A methionine in a loop, set between an acid-rich helix and strands of mixed charge, marked the site on the target, mannose-6-phosphate isomerase from Paenibacillus. The binder was an antibody Fv.

Target sequence: MNECLRPVMDWLDEHMGRSLHIRKAEQGDTDEVRLKLEHTDIRDDRSHALDDYTGGPVLILQGEGRVIQPGGTELNLPGNAFLIPVENIMQARIDGQTITVETGRARYDITES

Starting Fv: VH: EVQLVQSGPELKKPGASVKVSCKASGYTFTDYLMNWVRQAPGQGLEWMGWINTDFGDPTYADDFKGRFVFSLDTSVSTAYLQISSLKAEDTAVYYCERYGAGSNWGQGTLVTVSS VL: DIQVTQSPSSLSASVGDRVTITCITSTDISFGVNWYQQKPGKVPKLLISGYDRLKPGVPSRFSGSGSGTDFTLTISSLQPEDVATYYCLQKLKYPWTFGQGTKVEIK

All structures and binding outcomes were computed, and none was measured. Binder residues carry H: (heavy chain) or L: (light chain) and are numbered sequentially along each chain; unprefixed residues are the target's. Each variant was compared with the parent sequence, the best design up to that point, and its replacements were kept only if it improved on that parent.

## Variant 1

H:Asn52Asp + L:Asp52Thr replaced a CDR-H2 asparagine that grazed Lys36, Glu38 and Glu64, and a CDR-L2 aspartate salt-bridged to Arg6. The pair was predicted to make the binder far inferior to the parent sequence. No reliable pose emerged. Either the added charge near target glutamates or the loss of the Arg6 partner could have been responsible.

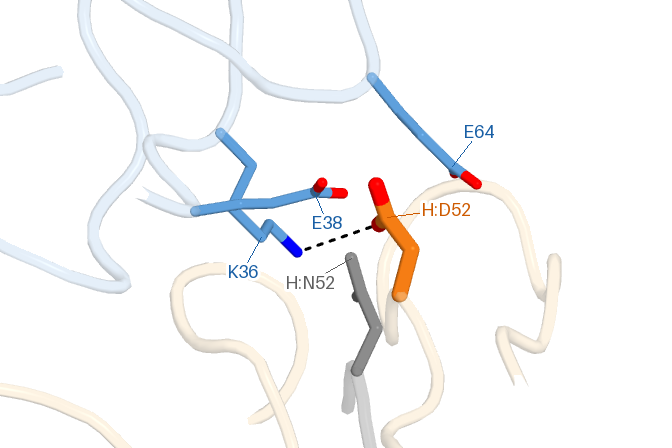
H:Asn52Asp beside Lys36, Glu38 and Glu64, with the old side chain gray, the new one orange and target residues blue. The close-ups each come from a single predicted structure, whose polar contacts are dashed; the description keeps to bonds found in a majority of the models.

## Variant 2

H:Asp54Leu + L:Tyr51Trp changed a CDR-H2 aspartate at the margin of Ser19 and Lys36, and a CDR-L2 tyrosine resting against Arg6. With both in place, predicted binding was much weaker. The binder could not be placed with confidence, and the lost charge could not be separated from the larger ring as a cause.

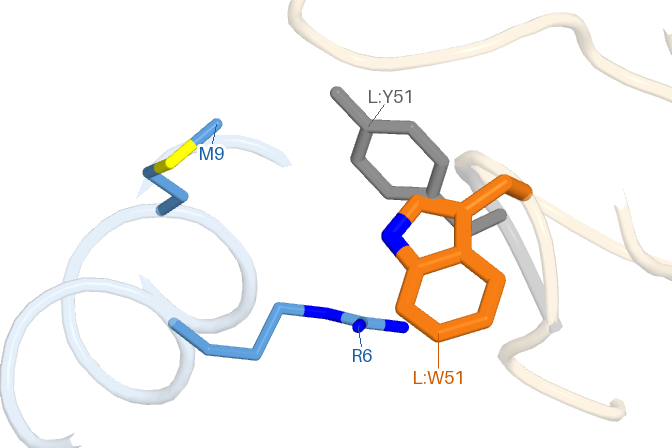
L:Tyr51Trp near Arg6 and Met9, overlaid on the parent's pose.

## Variant 3

H:Leu33Tyr + H:Tyr99Leu exchanged the side chains lying against Gly17 (from CDR-H1) and Met16 (from CDR-H3). Under this variant, the modelled interaction was disfavoured. Its geometry was uncertain, but close packing over this stretch may depend on side-chain shape as well as hydrophobicity.

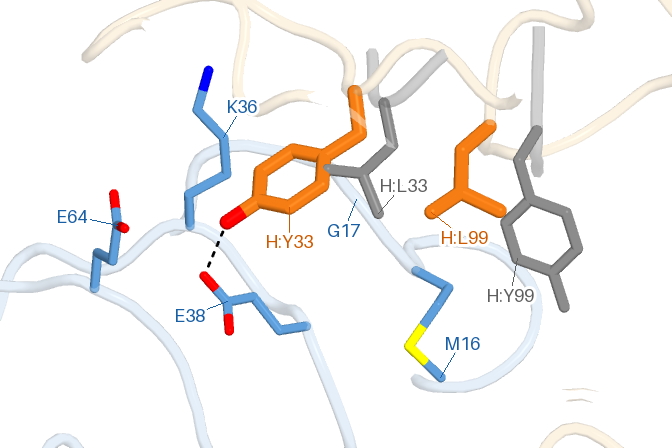
H:Leu33Tyr + H:Tyr99Leu among Met16, Gly17, Lys36, Glu38 and Glu64.

## Variant 4

H:Tyr32Gln + H:Asn52Tyr removed a CDR-H1 ring that lay against Arg18 and hydrogen-bonded to it, and enlarged the asparagine near Lys36, Glu38 and Glu64. The variant behaved in the model as a severely compromised binder. It gave no dependable pose. Lost contact with Arg18 and crowding at H:52 were both plausible causes.

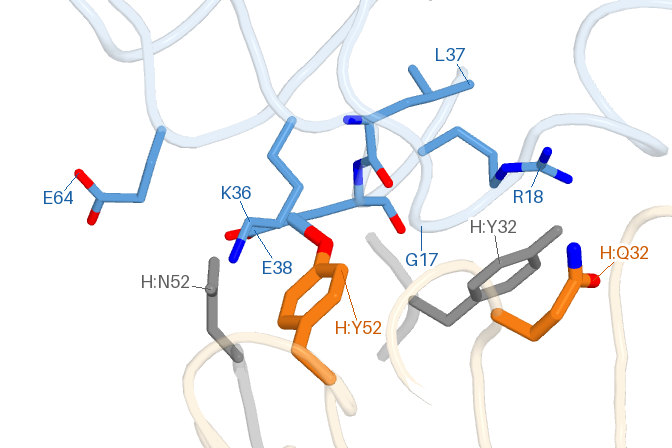
H:Tyr32Gln + H:Asn52Tyr with Arg18, Lys36, Glu38 and Glu64.

## Variant 5

L:Ser49Tyr altered a framework serine hydrogen-bonded to Glu14. It was predicted to leave the binder far inferior to the parent sequence. The complex was poorly defined; a bulky ring probably could not fit where the small hydroxyl side chain had approached the helix.

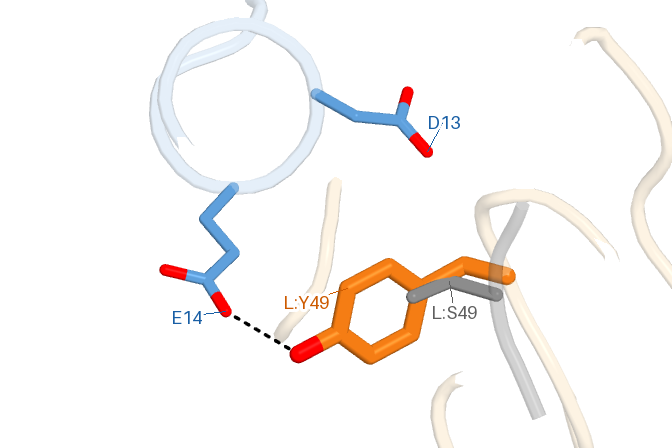
L:Ser49Tyr next to Asp13 and Glu14.

## Variant 6

H:Asp54Tyr replaced, on its own, the aspartate that skirted Ser19 and Lys36. With it in place, computed binding was much weaker, and no convincing pose was found. The aspartate's sparse contacts did not explain so large a loss. Together with the leucine in variant 2, the result suggested a need for a small or acidic side chain.

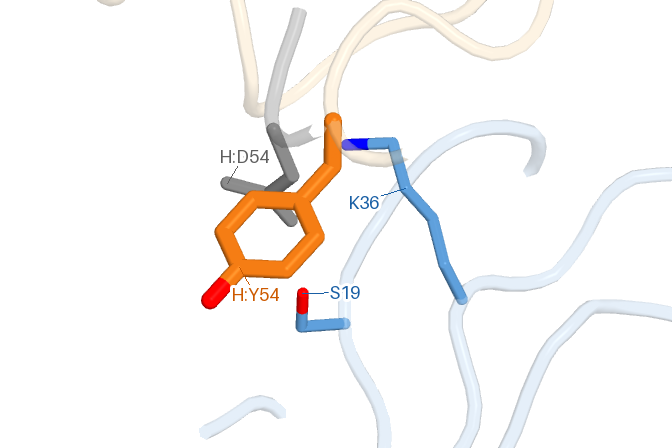
H:Asp54Tyr near Ser19 and Lys36.

## Variant 7

L:Ser30Gly removed a CDR-L1 side chain at a position hydrogen-bonded to Asp41. The predicted interaction was strongly disfavoured. The binder's placement became unreliable, perhaps because glycine both gave up the hydroxyl and loosened the loop.

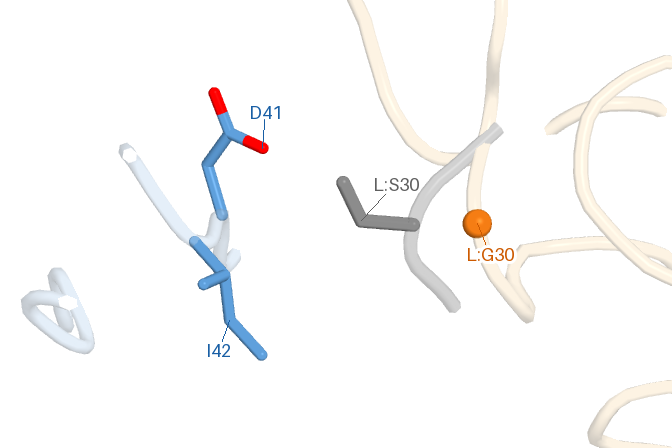
L:Ser30Gly near Asp41 and Ile42, overlaid on the parent's pose.

## Variant 8

L:Phe31Arg + L:Lys55Arg replaced a CDR-L1 ring in contact with Met9, Thr40, Asp41 and Ile42, and a CDR-L2 lysine paired with Glu14. The variant behaved computationally as an improved binder and became the parent sequence.

L:Arg31 retained contact with Met9 and formed a salt bridge to Asp10, despite lying near the like-charged Arg6. L:Arg55 kept the bridge to Glu14. Elsewhere, H:Tyr99 gained contact with Gly17 and a hydrogen bond to the Glu38 backbone, while the L:Ser49–Glu14 and L:Lys91–Asp13 interactions were lost. Arginines plausibly suited the acidic helix, but neither was tested alone.

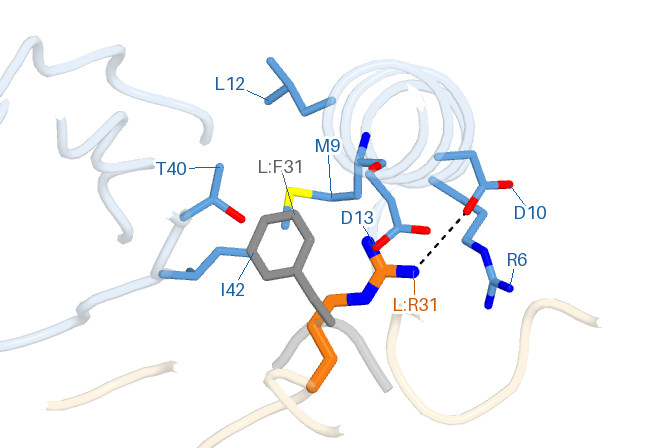
L:Phe31Arg among Arg6, Met9, Asp10, Asp13, Thr40 and Ile42.

## Variant 9

H:Tyr32Glu put an acid in place of the tyrosine that lay along Arg18 and hydrogen-bonded to it. It was predicted to make the binder far inferior to the parent sequence. No trustworthy pose resulted, although glutamate could in principle pair with arginine. Consistent with the glutamine in variant 4, Arg18 appeared to need the ring's flat surface more than a polar partner.

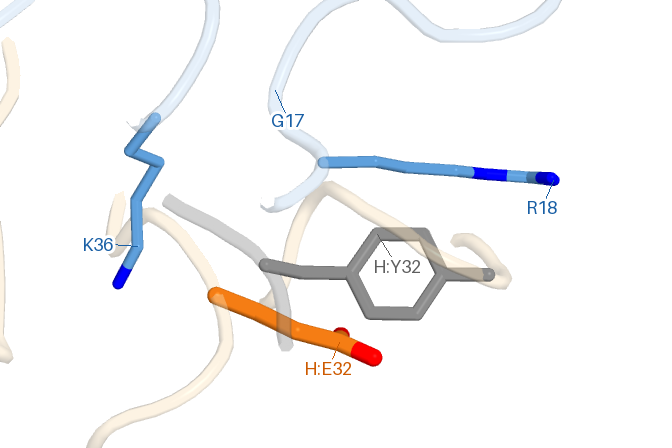
H:Tyr32Glu with Gly17, Arg18 and Lys36.

## Variant 10

L:Ser30Lys lengthened a serine that by then only brushed Asp41. With the lysine in place, predicted binding was stronger, and it was carried forward. L:Lys30 lay against Asp41 and formed a salt bridge with it. Reach and positive charge, both absent from the earlier glycine, probably accounted for the gain.

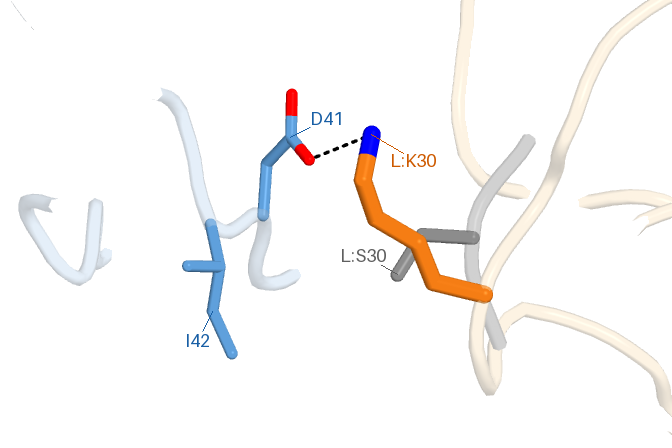
L:Ser30Lys beside Asp41 and Ile42.

## Variant 11

H:Asp57Thr + L:Lys91Tyr replaced a CDR-H2 aspartate pressed against the like-charged Glu64, and a CDR-L3 lysine left with marginal contact to Asp13, Met16 and His39. The modelled interaction was favoured, and both replacements were retained. H:Thr57 hydrogen-bonded to Glu64 while staying in close contact, and L:Tyr91 settled against Met16. Relief of repulsion and new hydrophobic contact could each have contributed.

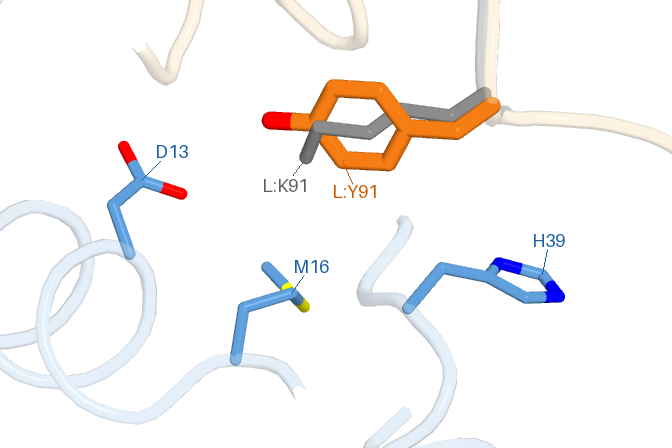
L:Lys91Tyr with Asp13, Met16 and His39.

## Variant 12

L:Arg31Tyr + L:Tyr91Asp removed the arginine then touching Met9, bridging Asp10 and Asp13 and lying near Arg6, along with the ring on Met16. The variant behaved in the prediction as a badly compromised binder, with no well-defined pose. Removing a cation and adding an acid near Asp13 probably mismatched the helix's charge, although the two effects were not separated.

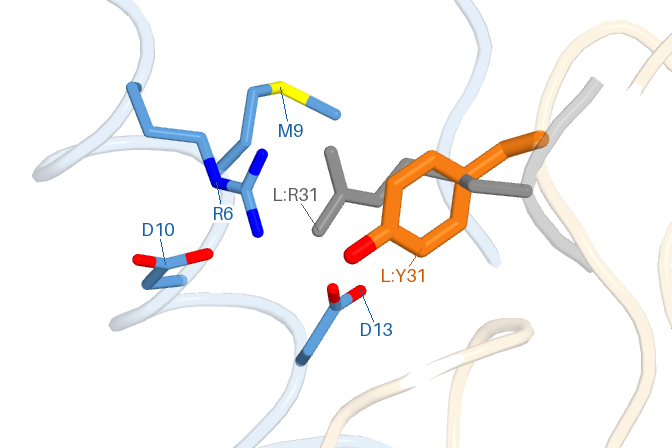
L:Arg31Tyr near Arg6, Met9, Asp10 and Asp13, overlaid on the parent's pose.

## Variant 13

H:Thr57Val + H:Ala101Thr changed the threonine hydrogen-bonded to Glu64 and a CDR-H3 alanine lying against Glu14. The pair was expected to make the binder far inferior to the parent sequence. The model reached no firm arrangement. Valine has threonine's shape without its hydroxyl, while a branched residue at H:101 may have crowded the helix; either could explain the loss.

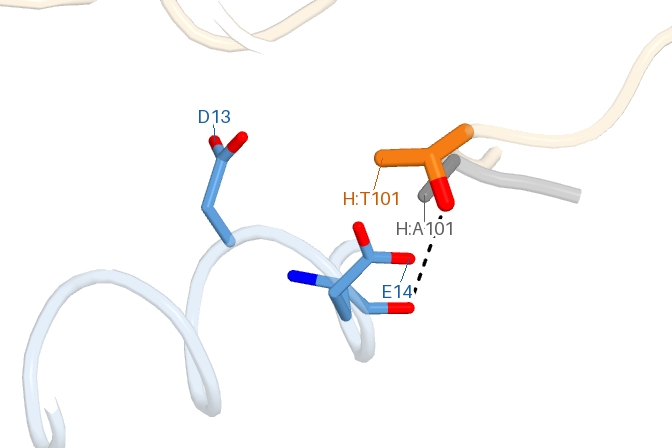
H:Ala101Thr next to Asp13 and Glu14.

## Variant 14

L:Tyr94Lys replaced a CDR-L3 tyrosine hydrogen-bonded to Glu38. With it in place, computed binding was stronger, and the variant became the parent sequence. L:Lys94 formed a salt bridge with Glu38, and L:Trp96 came to rest on His39. Exchanging a neutral partner for a charged one at this glutamate was the likely benefit.

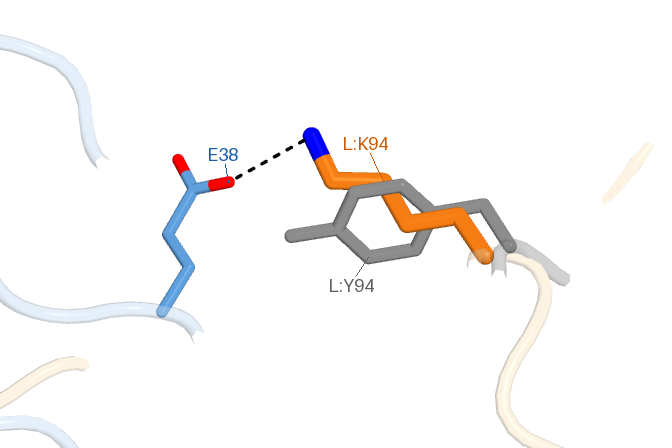
L:Tyr94Lys facing Glu38.

## Variant 15

L:Arg31Phe + L:Tyr91Lys restored the starting residues in place of the arginine on Met9 and Asp10 and the tyrosine on Met16. The predicted interaction was essentially unaffected, so the parent sequence stayed.

L:Phe31 contacted Met9, Asp13, Thr40 and Asp41, and L:Lys91 bridged to Asp13. Other contacts shifted: H:Asn52 moved its hydrogen bond from Glu64 to Glu38, for example, and H:Phe55 left Arg34. Each pairing supplied a ring and a cation, which may explain their equivalence. The tie also suggested that the earlier gains need not have come from L:Arg31 or L:Tyr91, and it made L:Asp91 the likelier liability in variant 12.

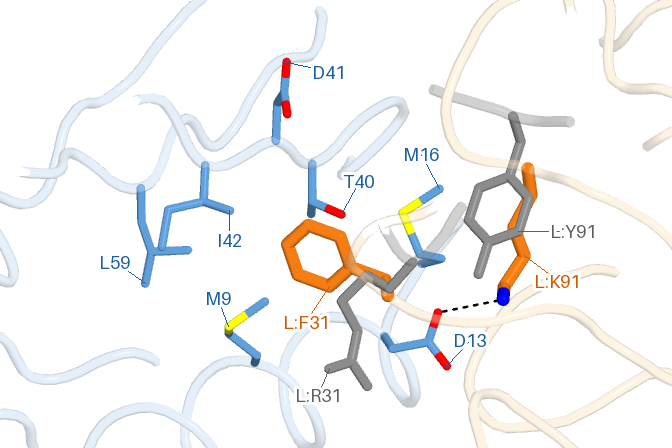
L:Arg31Phe + L:Tyr91Lys among Met9, Asp13, Met16, Thr40 and Asp41.

## Variant 16

H:Asp31Lys + L:Trp96Lys altered a CDR-H1 residue joined to Ser19 by a backbone hydrogen bond, and the CDR-L3 tryptophan on His39. The variant behaved in the model as a compromised binder.

H:Lys31 kept the backbone bond and lay against Ser19 and Ser113, but L:Lys96 only skimmed Glu38. H:Tyr32 lost its hydrogen bond to Arg18, and H:Tyr99 lost its hold on Glu38. These losses, with that of the His39 contact, apparently outweighed new bonds from L:Arg31 and L:Arg53 to the helix. Neither added lysine found a salt-bridge partner.

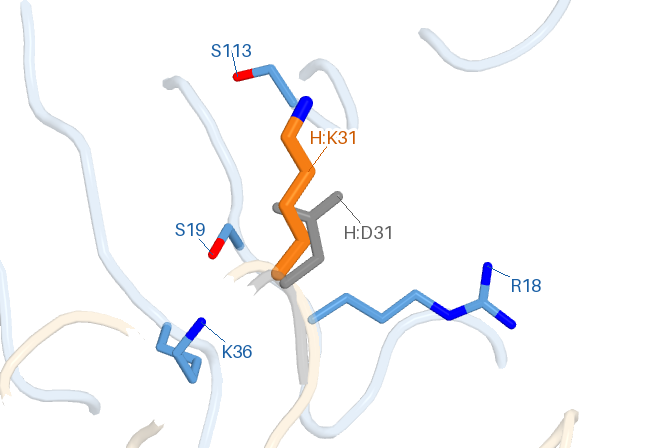
H:Asp31Lys with Arg18, Ser19, Lys36 and Ser113.

## Variant 17

H:Phe55Asp + H:Tyr99Leu removed a CDR-H2 ring spanning Arg34, Glu64, Gly65 and Arg66, and the tyrosine that covered Met16, Gly17 and Glu38 and bonded to the Glu38 backbone. The pair was predicted to make the binder far inferior to the parent sequence.

H:Asp55 sat near the like-charged Glu64, which lost its hydrogen bonds from H:Asn52 and H:Thr57. H:Leu99 scarcely reached Met16 and Gly17. New CDR-H3 backbone bonds to Glu14 and Met16 did not compensate. Repulsion and reduced packing probably both contributed; leucine at H:99 had also accompanied the decline in variant 3.

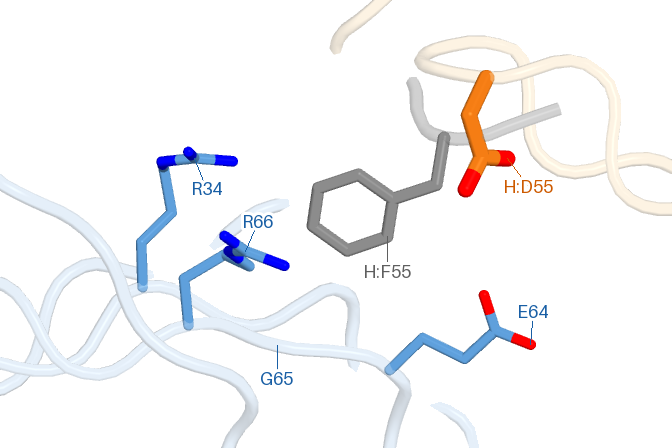
H:Phe55Asp among Arg34, Glu64, Gly65 and Arg66.

## The best design and the target's preferences

Variant 14 was the best overall, with a confidently modelled interface and far better predicted binding than the starting Fv. It carried H:Asp57Thr + L:Ser30Lys + L:Phe31Arg + L:Lys55Arg + L:Lys91Tyr + L:Tyr94Lys.

Final Fv: VH: EVQLVQSGPELKKPGASVKVSCKASGYTFTDYLMNWVRQAPGQGLEWMGWINTDFGTPTYADDFKGRFVFSLDTSVSTAYLQISSLKAEDTAVYYCERYGAGSNWGQGTLVTVSS VL: DIQVTQSPSSLSASVGDRVTITCITSTDIKRGVNWYQQKPGKVPKLLISGYDRLRPGVPSRFSGSGSGTDFTLTISSLQPEDVATYYCLQYLKKPWTFGQGTKVEIK

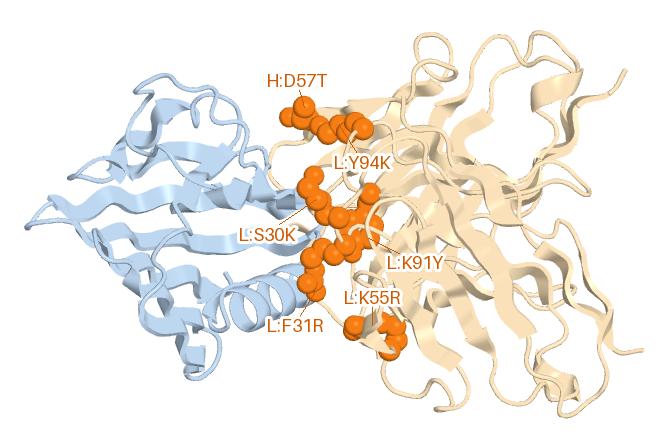
The final complex, with the target pale blue, the binder pale orange and side chains that differ from the start as orange spheres.

The predictions favoured long, basic light-chain residues facing the target's acids. The clearest cases were lysine at L:30 for Asp41 and at L:94 for Glu38, each tested alone. L:Arg53 and L:Arg55 served the helix at Asp10 and Glu14, while L:31 and L:91 accepted either arginine with tyrosine or phenylalanine with lysine. Acids were retained where they met arginines, as L:Asp52 did with Arg6 and H:Asp54 with Arg34. Glu64 appeared best matched by neutral hydrogen-bond donors, H:Asn52 and H:Thr57.

The favoured designs also kept aromatic rings at H:32 on Arg18, H:55 over Glu64 to Arg66, H:99 on Met16 and Gly17, and L:96 on His39, though only H:32 was tested in isolation. The predictions argued against bulk at L:49 and H:54 and glycine at L:30. Less directly, they discouraged enlarging H:33 or H:101, placing acids near Asp13 or Glu64, and giving up a well-seated ring for a charge with no partner.